Reshaping a nanobody against the thiamine biosynthesis protein ThiS

The target is ThiS from Alteromonadaceae, or possibly one domain of it: MIPVFINGQALKVDENLNLQQVLLLATEPLQLDLANIAVAFNQHIVPKSQWSEQGCREGDQIDVFSAVAGG

The starting binder is a nanobody of 121 residues: QVQLQESGGGLVQPGGSLRLSCAASGRTSNIAAMSWFRQAPGKEREFVATANASFTSTFYADSVQGRFTVSRDNAKNTVYLQMNSLKPEDTAVYYCAIYRRPDPYDSESYWGQGTQVTVSS

A model of the two together, with the target as the first chain:
């Protein structure tokens, strides 16, 4: 188990999970639609097509952004 | 305490189909996600497929996209992997994993013992 940070909140996850699986785990209680989010991994945008190829390490910073209403 | 038992593996010809089952028992509340992994001899464990608990979001490795499908039987707490158009490269031990999220800071992972799939002419 390793800690990763989802929007600044720590979550301990199995170290074998890829970013796709971590996002599913982190967002399930929130019922978010993963089709409508953007993700920054250590301050770099990761396209949805690459989530299953991105591994996670202890302390990784994962920021999830949903679609925003105009301002 | 979740116990997982995979079944449905076997020997099949290329182009054939198999359906793997993963039966969960014990404390199955707060399941947030599940996955299938596989490991061929001499290779590292490889991601195959994942789904959230409601199966509204499913994702597959590129090597299996369009050929494999995950599904669930709510009445029996059983997860399935339907494998079609099987290739020799799919030969591996297949593992089911279930992830619980009992609180905002932790997750629990549970793994089955694996079931062998062999695709050979």
């Amino acid at each position: 188990m390793i800690p990763v940070f989802i929007n600044g909140q720590a979550l301990k996850v199995d170290e074998n999970l890829n970013l796709q699986q971590v996002l599913l785990l982190a967002t399930e209680p929130l019922q978010l639609d993963l089709a409508n989010i953007a993700v920054a991994f250590n301050q770099h945008i990761v396209p949805k097509s690459q989530w299953s190829e991105q591994g996670c390490r202890e302390g990784d910073q994962i920021d999830v952004f949903s679609a925003v209403a105009g301002g | 305490q979740v116990q997982l038992q995979e079944s449905g593996g076997g020997l099949v010809q290329p182009g054939g189909s198999l359906r793997l089952s993963c039966a969960a028992s014990g404390r199955t509340s707060n399941i947030a996600a599940m996955s299938w992994f596989r490991q061929a001899p001499g290779k590292e464990r490889e991601f195959v497929a994942t789904a959230n608990a409601s199966f509204t979001s499913t994702f597959y490795a590129d090597s299996v996209q369009g050929r494999f499908t995950v599904s669930r039987d709510n009445a029996k707490n059983t997860v399935y992997l339907q494998m079609n158009s099987l290739k020799p490269e799919d030969t591996a031990v297949y593992y089911c994993a279930i992830y619980r999220r009992p609180d905002p800071y932790d997750s629990e992972s549970y793994w089955g013992q694996g079931t062998q799939v062999t695709v050979s002419s």

The site on ThiS includes a strand running from A10 to V13, a loop carrying D14 and L17, and a helical stretch with Q21, L24, L25, E28 and P29. Residues are numbered sequentially along each chain, with no antibody scheme, and the nanobody's variable loops are called CDR1, CDR2 and CDR3. All structures and binding changes here are computed predictions, not experimental observations. The starting nanobody cannot be placed reliably on the target. Each new design is made from the best design so far and compared with it.

Does M34V make the nanobody a stronger binder or a weaker one? A weaker one, by prediction. Neither methionine nor the shorter valine at this CDR1 position gives a dependable complex, so there are no contacts to explain the difference. The starting design stays.

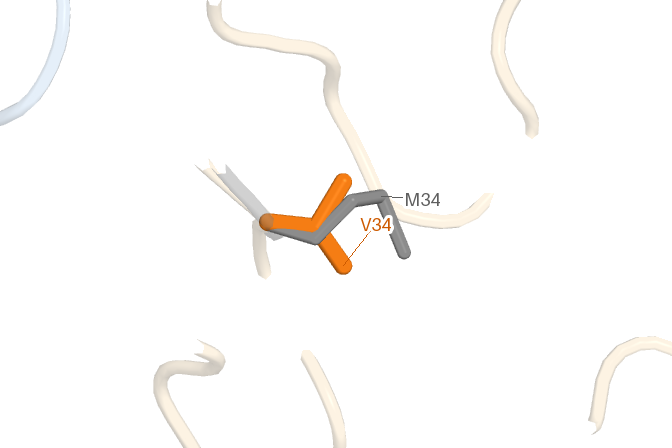
M34V has no target residue near enough to draw; close-ups show the old side chain in gray, the new one in orange and target residues in blue. Only one of the repeated predictions is pictured each time, with dashes for its possible hydrogen bonds; the text goes by what most predictions agree on, which may be fewer bonds.

Do N52D, A53W and D106S together tend to improve binding or spoil it? They are predicted to spoil it. CDR2 gains an acid and a bulky aromatic ring, while CDR3 loses an acid. The nanobody still has no settled position on the target, which leaves the cause unknown, and all three replacements are dropped.

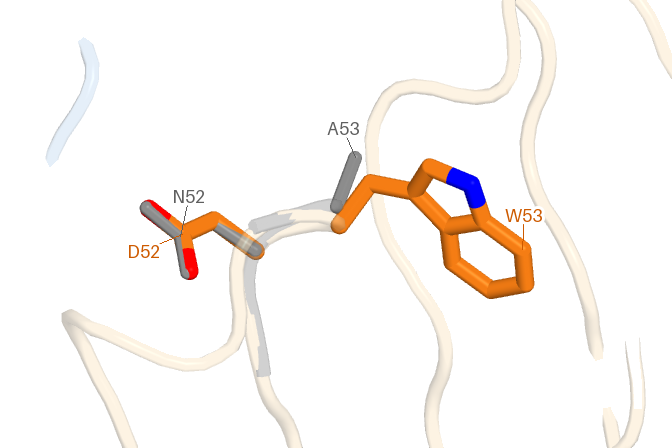
N52D and A53W, with no target residue near enough to draw.

Put plainly, do P102I, P104T and Y105T help or harm binding? They help, in the prediction, and a credible complex appears. Within CDR3, T105 makes a backbone-to-backbone hydrogen bond with target K12, T104 grazes target Q9, A10 and L11, and I102 has no lasting contact. Removing two prolines may let the loop lie along the target's strand, although no single replacement can take the credit. This becomes the best design so far.

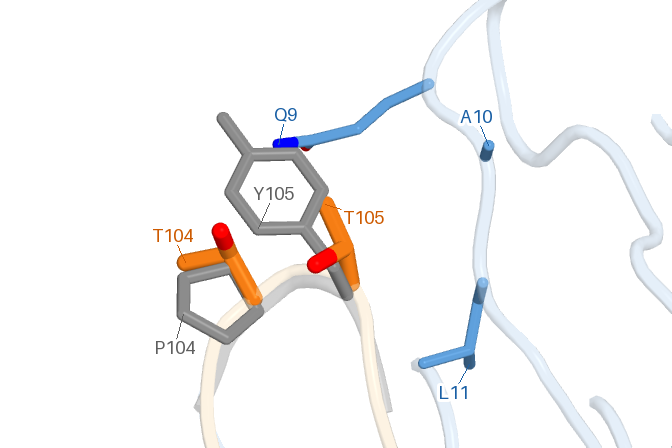
Y105T and P104T beside target Q9, A10 and L11.

Are F59A and Y99V tolerated without loss of affinity? No, predicted affinity drops sharply. Beforehand, F59 in CDR2 rests on target Q20 and L24, and Y99 in CDR3 lies against target D14 and L17. With both rings exchanged for small side chains, the nanobody can no longer be placed reliably. Lost surface coverage is a plausible cause, though either replacement could be responsible. Neither is kept.

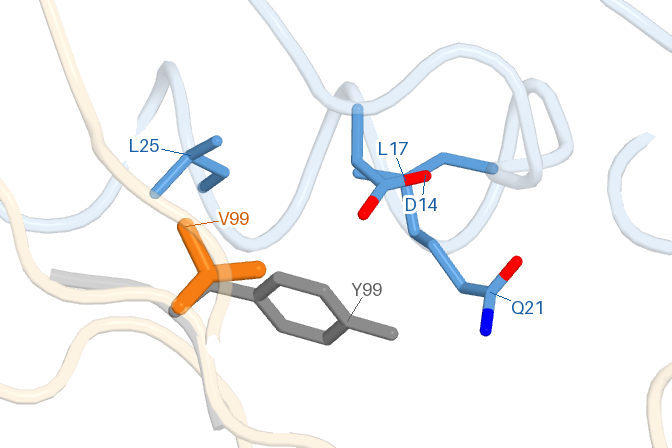
Y99V with target D14, L17, Q21 and L25.

Does binding rise after A53K and D106P? No, it is predicted to fall steeply. A53 in CDR2 only brushes target E28, and D106 in CDR3 only brushes target L11 and K12, yet the variant has no dependable binding position. Lysine near a glutamate brings no evident rescue, and proline may distort the backbone next to the binder's T105, but these effects cannot be separated. The pair is discarded.

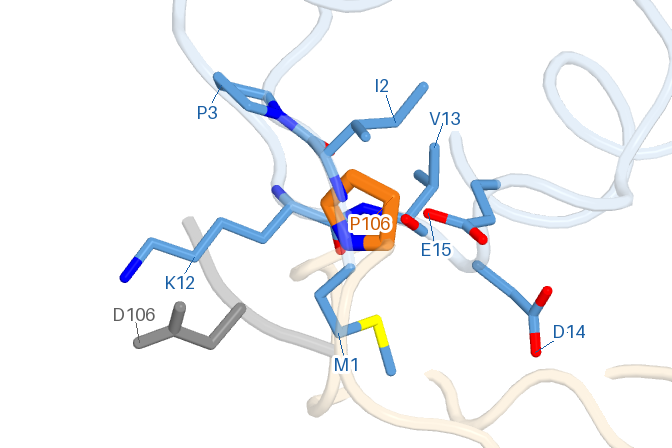
D106P near target K12, V13, D14 and neighboring residues.

What happens to binding with A32V, S57R and S107T? It is expected to go up. In CDR1, A32 touches target E28, and the larger V32 reaches L25 as well. In CDR2, S57 scarcely meets target L24, whereas the long, positive R57 forms a salt bridge with target D33 and a hydrogen bond to the backbone of L32. In CDR3, T107 preserves serine's hydrogen bonds to the target K12 backbone and its contact with L25, and adds packing against L11, probably through its extra methyl group.

Elsewhere, binder N52 now touches and hydrogen-bonds to target E28, and binder Y99 reaches L25, while binder T50 and R101 stop packing against L24 and L25 respectively. Any of the replacements could contribute, and all three are carried forward.

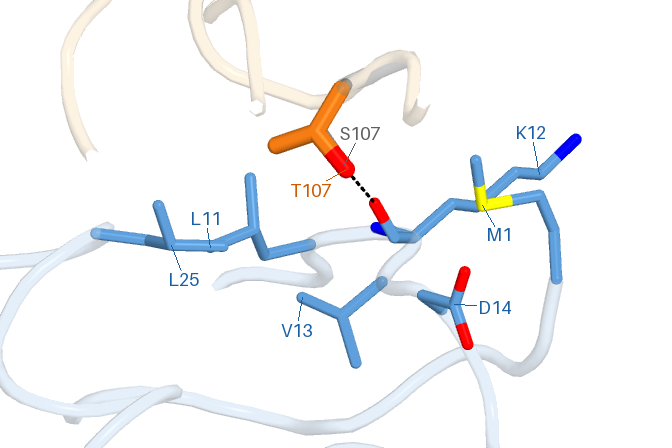
S107T with target M1, L11, K12, V13, D14 and L25.

Is the Y99H variant a stronger binder than the best design so far, or a weaker one? A stronger one, as modelled. Tyrosine at this CDR3 position touches target L17 and L25, while histidine keeps only L25. Hydrogen bonds from binder N52 to target E28 and from binder S109 to target D14 also disappear. A smaller polar ring may fit more comfortably, but the contacts do not explain the gain. H99 is kept.

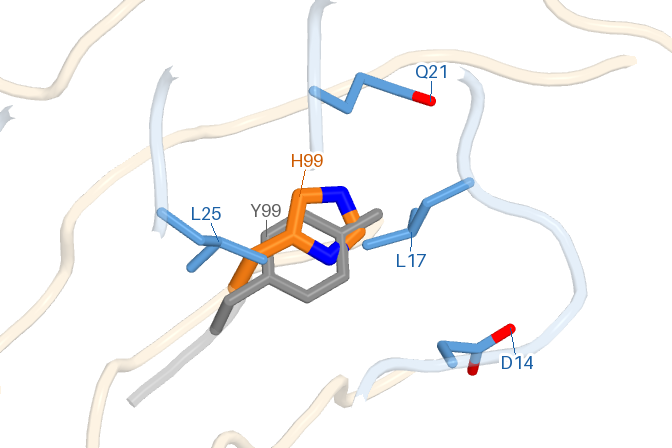
Y99H among target D14, L17, Q21 and L25.

Does S109Q tend to improve binding or spoil it? Here it is predicted to spoil it badly. S109 in CDR3 sits against target D14, and with the longer glutamine this design has no reliable placement. That leaves no new contacts from which to read a cause. Serine stays.

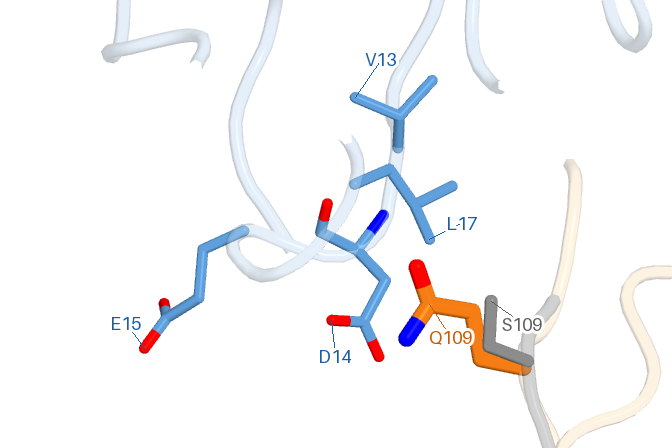
S109Q beside target V13, D14, E15 and L17.

Does S35G help or harm? It does great harm to predicted binding. S35 in CDR1 hydrogen-bonds to target Q21, and with glycine the complex becomes uncertain. Glycine has no hydroxyl to offer the glutamine and also loosens the backbone, either of which could account for the loss. S35 is retained.

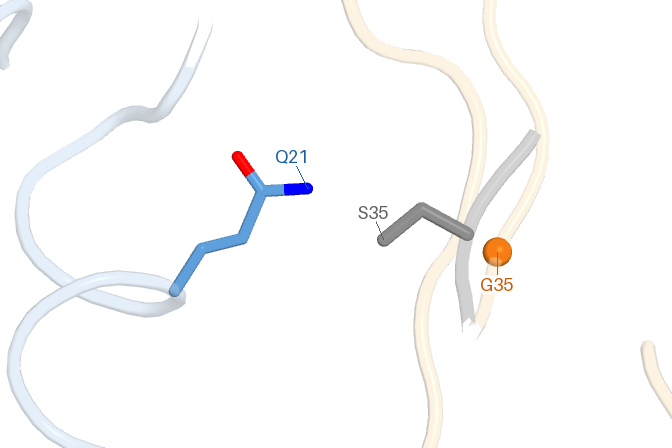
S35G next to target Q21.

Can the nanobody take R101I and D106G without losing affinity? No, the computed loss is large. R101 in CDR3 lies against target L11 and P29 and hydrogen-bonds to the backbone of L25 and A26, while binder D106 merely skims L11 and K12. The variant finds no convincing position. An isoleucine side chain cannot donate hydrogen bonds as arginine does, which is a plausible explanation, though glycine may also unsettle the loop. Both replacements are rejected.

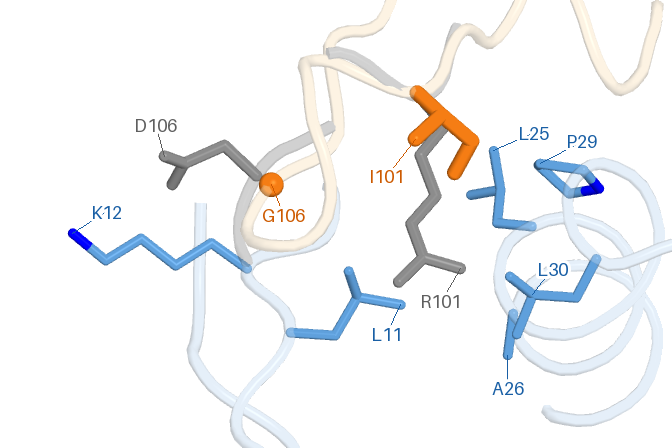
R101I and D106G with target L11, K12, L25, A26, P29 and L30.

Does binding rise after N52F? No, modelled binding falls a long way. N52 in CDR2 rests against target E28, and phenylalanine leaves the nanobody without a trustworthy placement. A small polar amide probably suits the space beside this acid better than a large aromatic ring. N52 stays.

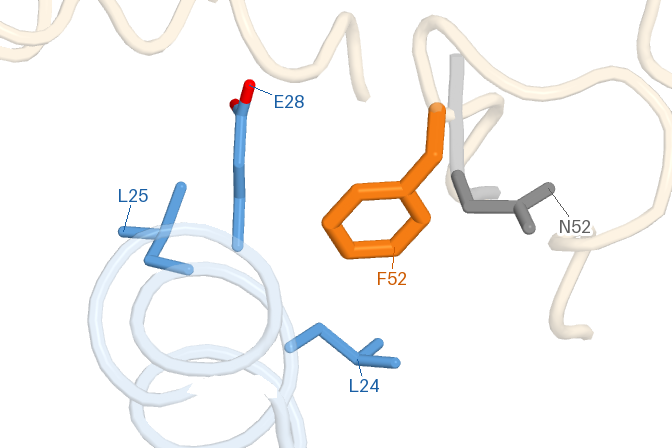
N52F near target L24, L25 and E28.

What happens to binding in the V32I variant? It is expected to go down sharply. By this point V32 in CDR1 nestles among target L24, L25, E28 and P29. Isoleucine is only one carbon larger, yet no reliable complex results, which suggests there is little spare room. Valine is retained.

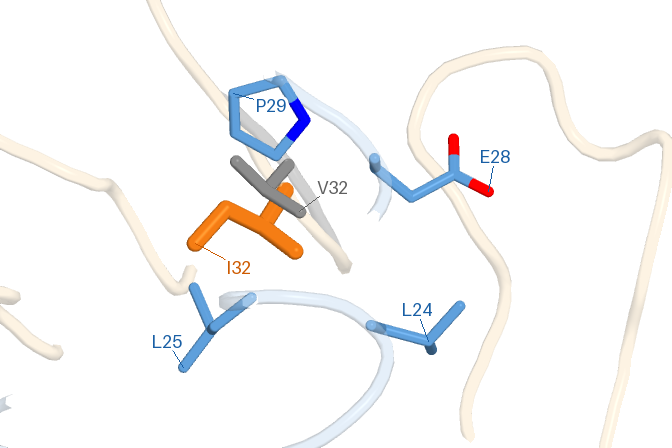
V32I among target L24, L25, E28 and P29.

Do S35T, N52Y and H99I make a stronger binder or a weaker one? A weaker one, according to the prediction. T35 preserves serine's hydrogen bond to target Q21. Y52 lies against target L24 where asparagine meets E28, and I99 touches target L17 in addition to L25.

Binder R101 gains a salt bridge with E28 but leaves L11, and binder S109 regains its hydrogen bond to D14. Meanwhile binder V32 and T50 lose touch with E28 and Q21 respectively. So mixed an exchange singles out no culprit, and the design is set aside.

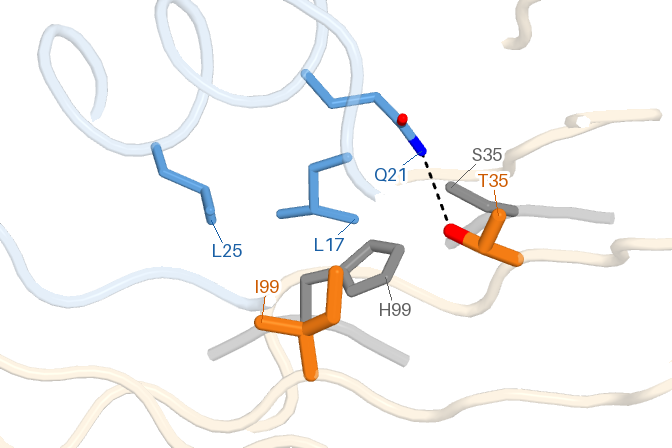
H99I and S35T with target L17, Q21 and L25.

Would V32A with T105P tend to improve binding or spoil it? The pair is predicted to spoil it severely. Where V32 fits against target L24, L25, E28 and P29, alanine only grazes L25 and E28. In CDR3, P105 touches target L11 but loses threonine's backbone hydrogen bond with K12, perhaps because proline restricts the backbone and lacks an amide hydrogen. Binder F37 and H99 gain contact with L17, apparently too little to compensate. Either replacement could drive the loss, and neither is kept.

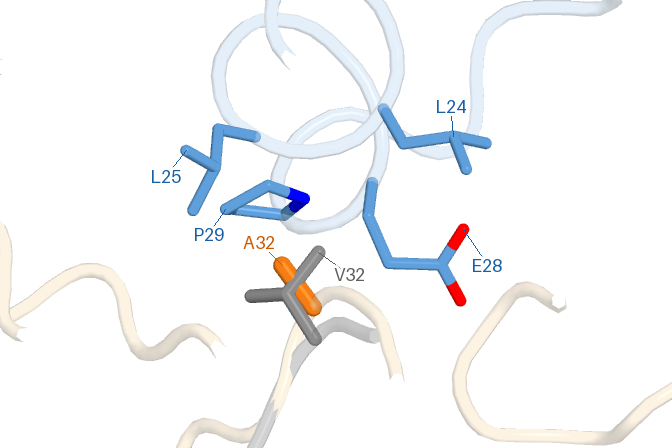
V32A among target L24, L25, E28 and P29.

In plain terms, does R100G help or harm? It helps predicted binding. This CDR3 position makes only glancing contact with target L25, whether as arginine or glycine. The gains lie elsewhere: binder F37 and H99 settle against target L17, and D62 in the binder's framework meets target E53. The benefit is probably indirect, with less bulk or a more flexible loop letting the nanobody seat itself better. This is now the best design so far.

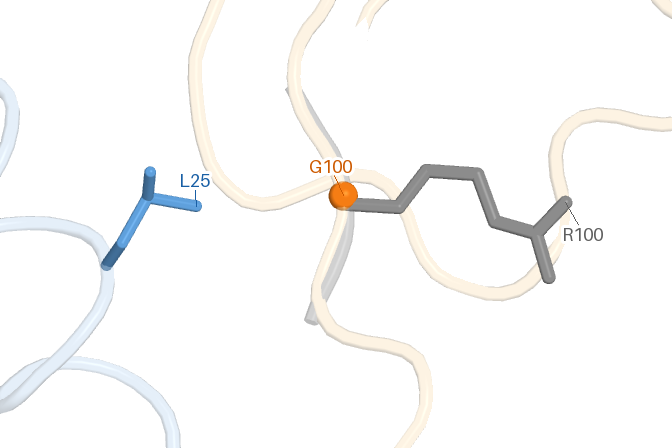
R100G beside target L25.

Are R57Y, D106E and S109Y tolerated without loss of affinity? No, much of the predicted affinity is lost. In the best design so far, binder R57 forms its salt bridge with target E28, D106 lightly touches target L11 and K12, and S109 rests on target D14. The variant cannot be positioned with confidence. Removing a positive charge and adding bulky rings near two target acids may be unfavorable, but the individual effects are unknown. None is carried forward.

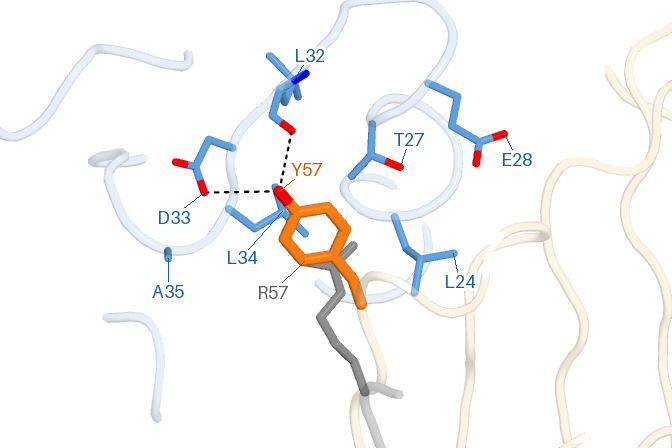
R57Y with target L24, E28, D33, L34 and neighboring residues.

Does binding rise after S109Q, now that the binder carries G100? No, it falls in the prediction. This time the complex is well defined, and glutamine keeps serine's contact with target D14 while adding a hydrogen bond to it. However, binder framework residue W111 loses both its hydrogen bond and its packing with D14, and binder H99 leaves L17. The local gain seems to come at the neighbors' expense, so S109 stays.

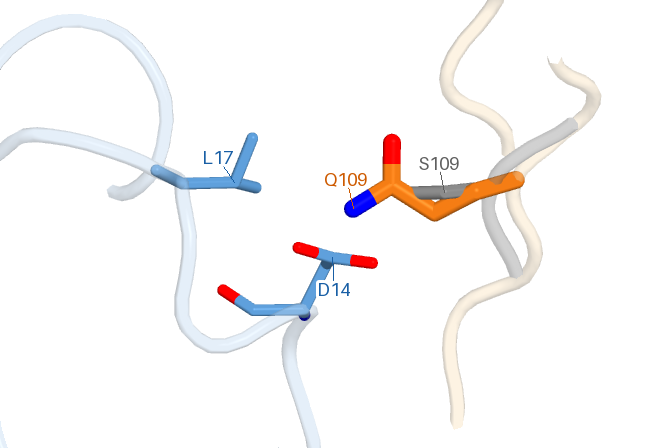
S109Q with target D14 and L17.

What happens to binding with S109R? It is expected to go down. Arginine touches target D14 as serine does and adds a salt bridge. Yet binder W111 loses its hydrogen bond to D14, and binder F37 and H99 both come away from L17. Pairing opposite charges apparently does not repay that disruption, and the replacement is dropped.

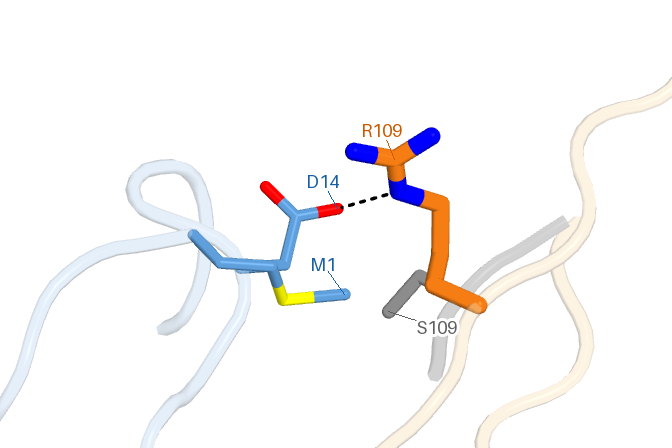
S109R with target M1 and D14.

Which better describes the design with A33I and S109Q, a stronger binder or a weaker one? A stronger one, by prediction. A33 in CDR1 hardly reaches target L24, whereas the larger, hydrophobic isoleucine presses against both Q21 and L24. Q109 rests on target D14 as serine does, and binder H99 gains packing and a hydrogen bond there. Binder F37, T107 and W111 give up packing against L17, L25 and D14 respectively.

Because S109Q alone lowers predicted binding in the same parent design, the improvement can be traced to A33I, at least in the presence of Q109. It probably fills space against the target helix. Both replacements are kept.

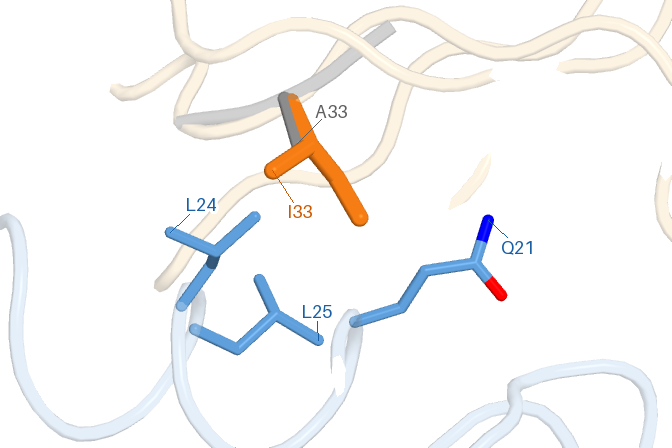
A33I against target Q21, L24 and L25.

That design is the best overall and is predicted to bind far better than the start. It carries A32V, A33I, S57R, Y99H, R100G, P102I, P104T, Y105T, S107T and S109Q.

Its sequence is: QVQLQESGGGLVQPGGSLRLSCAASGRTSNIVIMSWFRQAPGKEREFVATANASFTRTFYADSVQGRFTVSRDNAKNTVYLQMNSLKPEDTAVYYCAIHGRIDTTDTEQYWGQGTQVTVSS

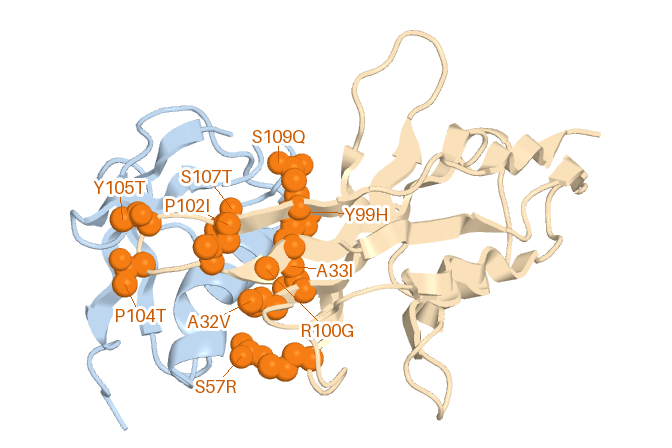
The whole final complex, with the target in pale blue, the binder in pale orange and side chains that differ from the start as orange spheres.

What, then, does ThiS want from a binder? Along its strand, the predictions favor a CDR3 that hydrogen-bonds to the backbone of target K12, here through T105 and T107, with binder D106 pairing with the lysine's charge. They favor keeping arginine at binder position 101 to reach the backbone of target L25 and A26, with glycine at 100 and histidine at 99, whose ring lies among target D14, L17 and L25.

Against the helix, they favor closely sized hydrophobic side chains on the binder: valine at 32, isoleucine at 33 and the retained phenylalanine at 59. Small polar residues complete the fit, with binder S35 bonding to target Q21 and N52 to target E28. Binder R57 stays too, although its partners shift from design to design.

The predictions argue against isoleucine at binder position 32, glycine at 35 and phenylalanine at 52. Combinations that put proline at 105 or 106, or remove F59 or R101, also fare poorly. Lengthening residue 109 alone is disfavored even when it adds a bond to target D14, so a new contact is best judged alongside the ones it displaces.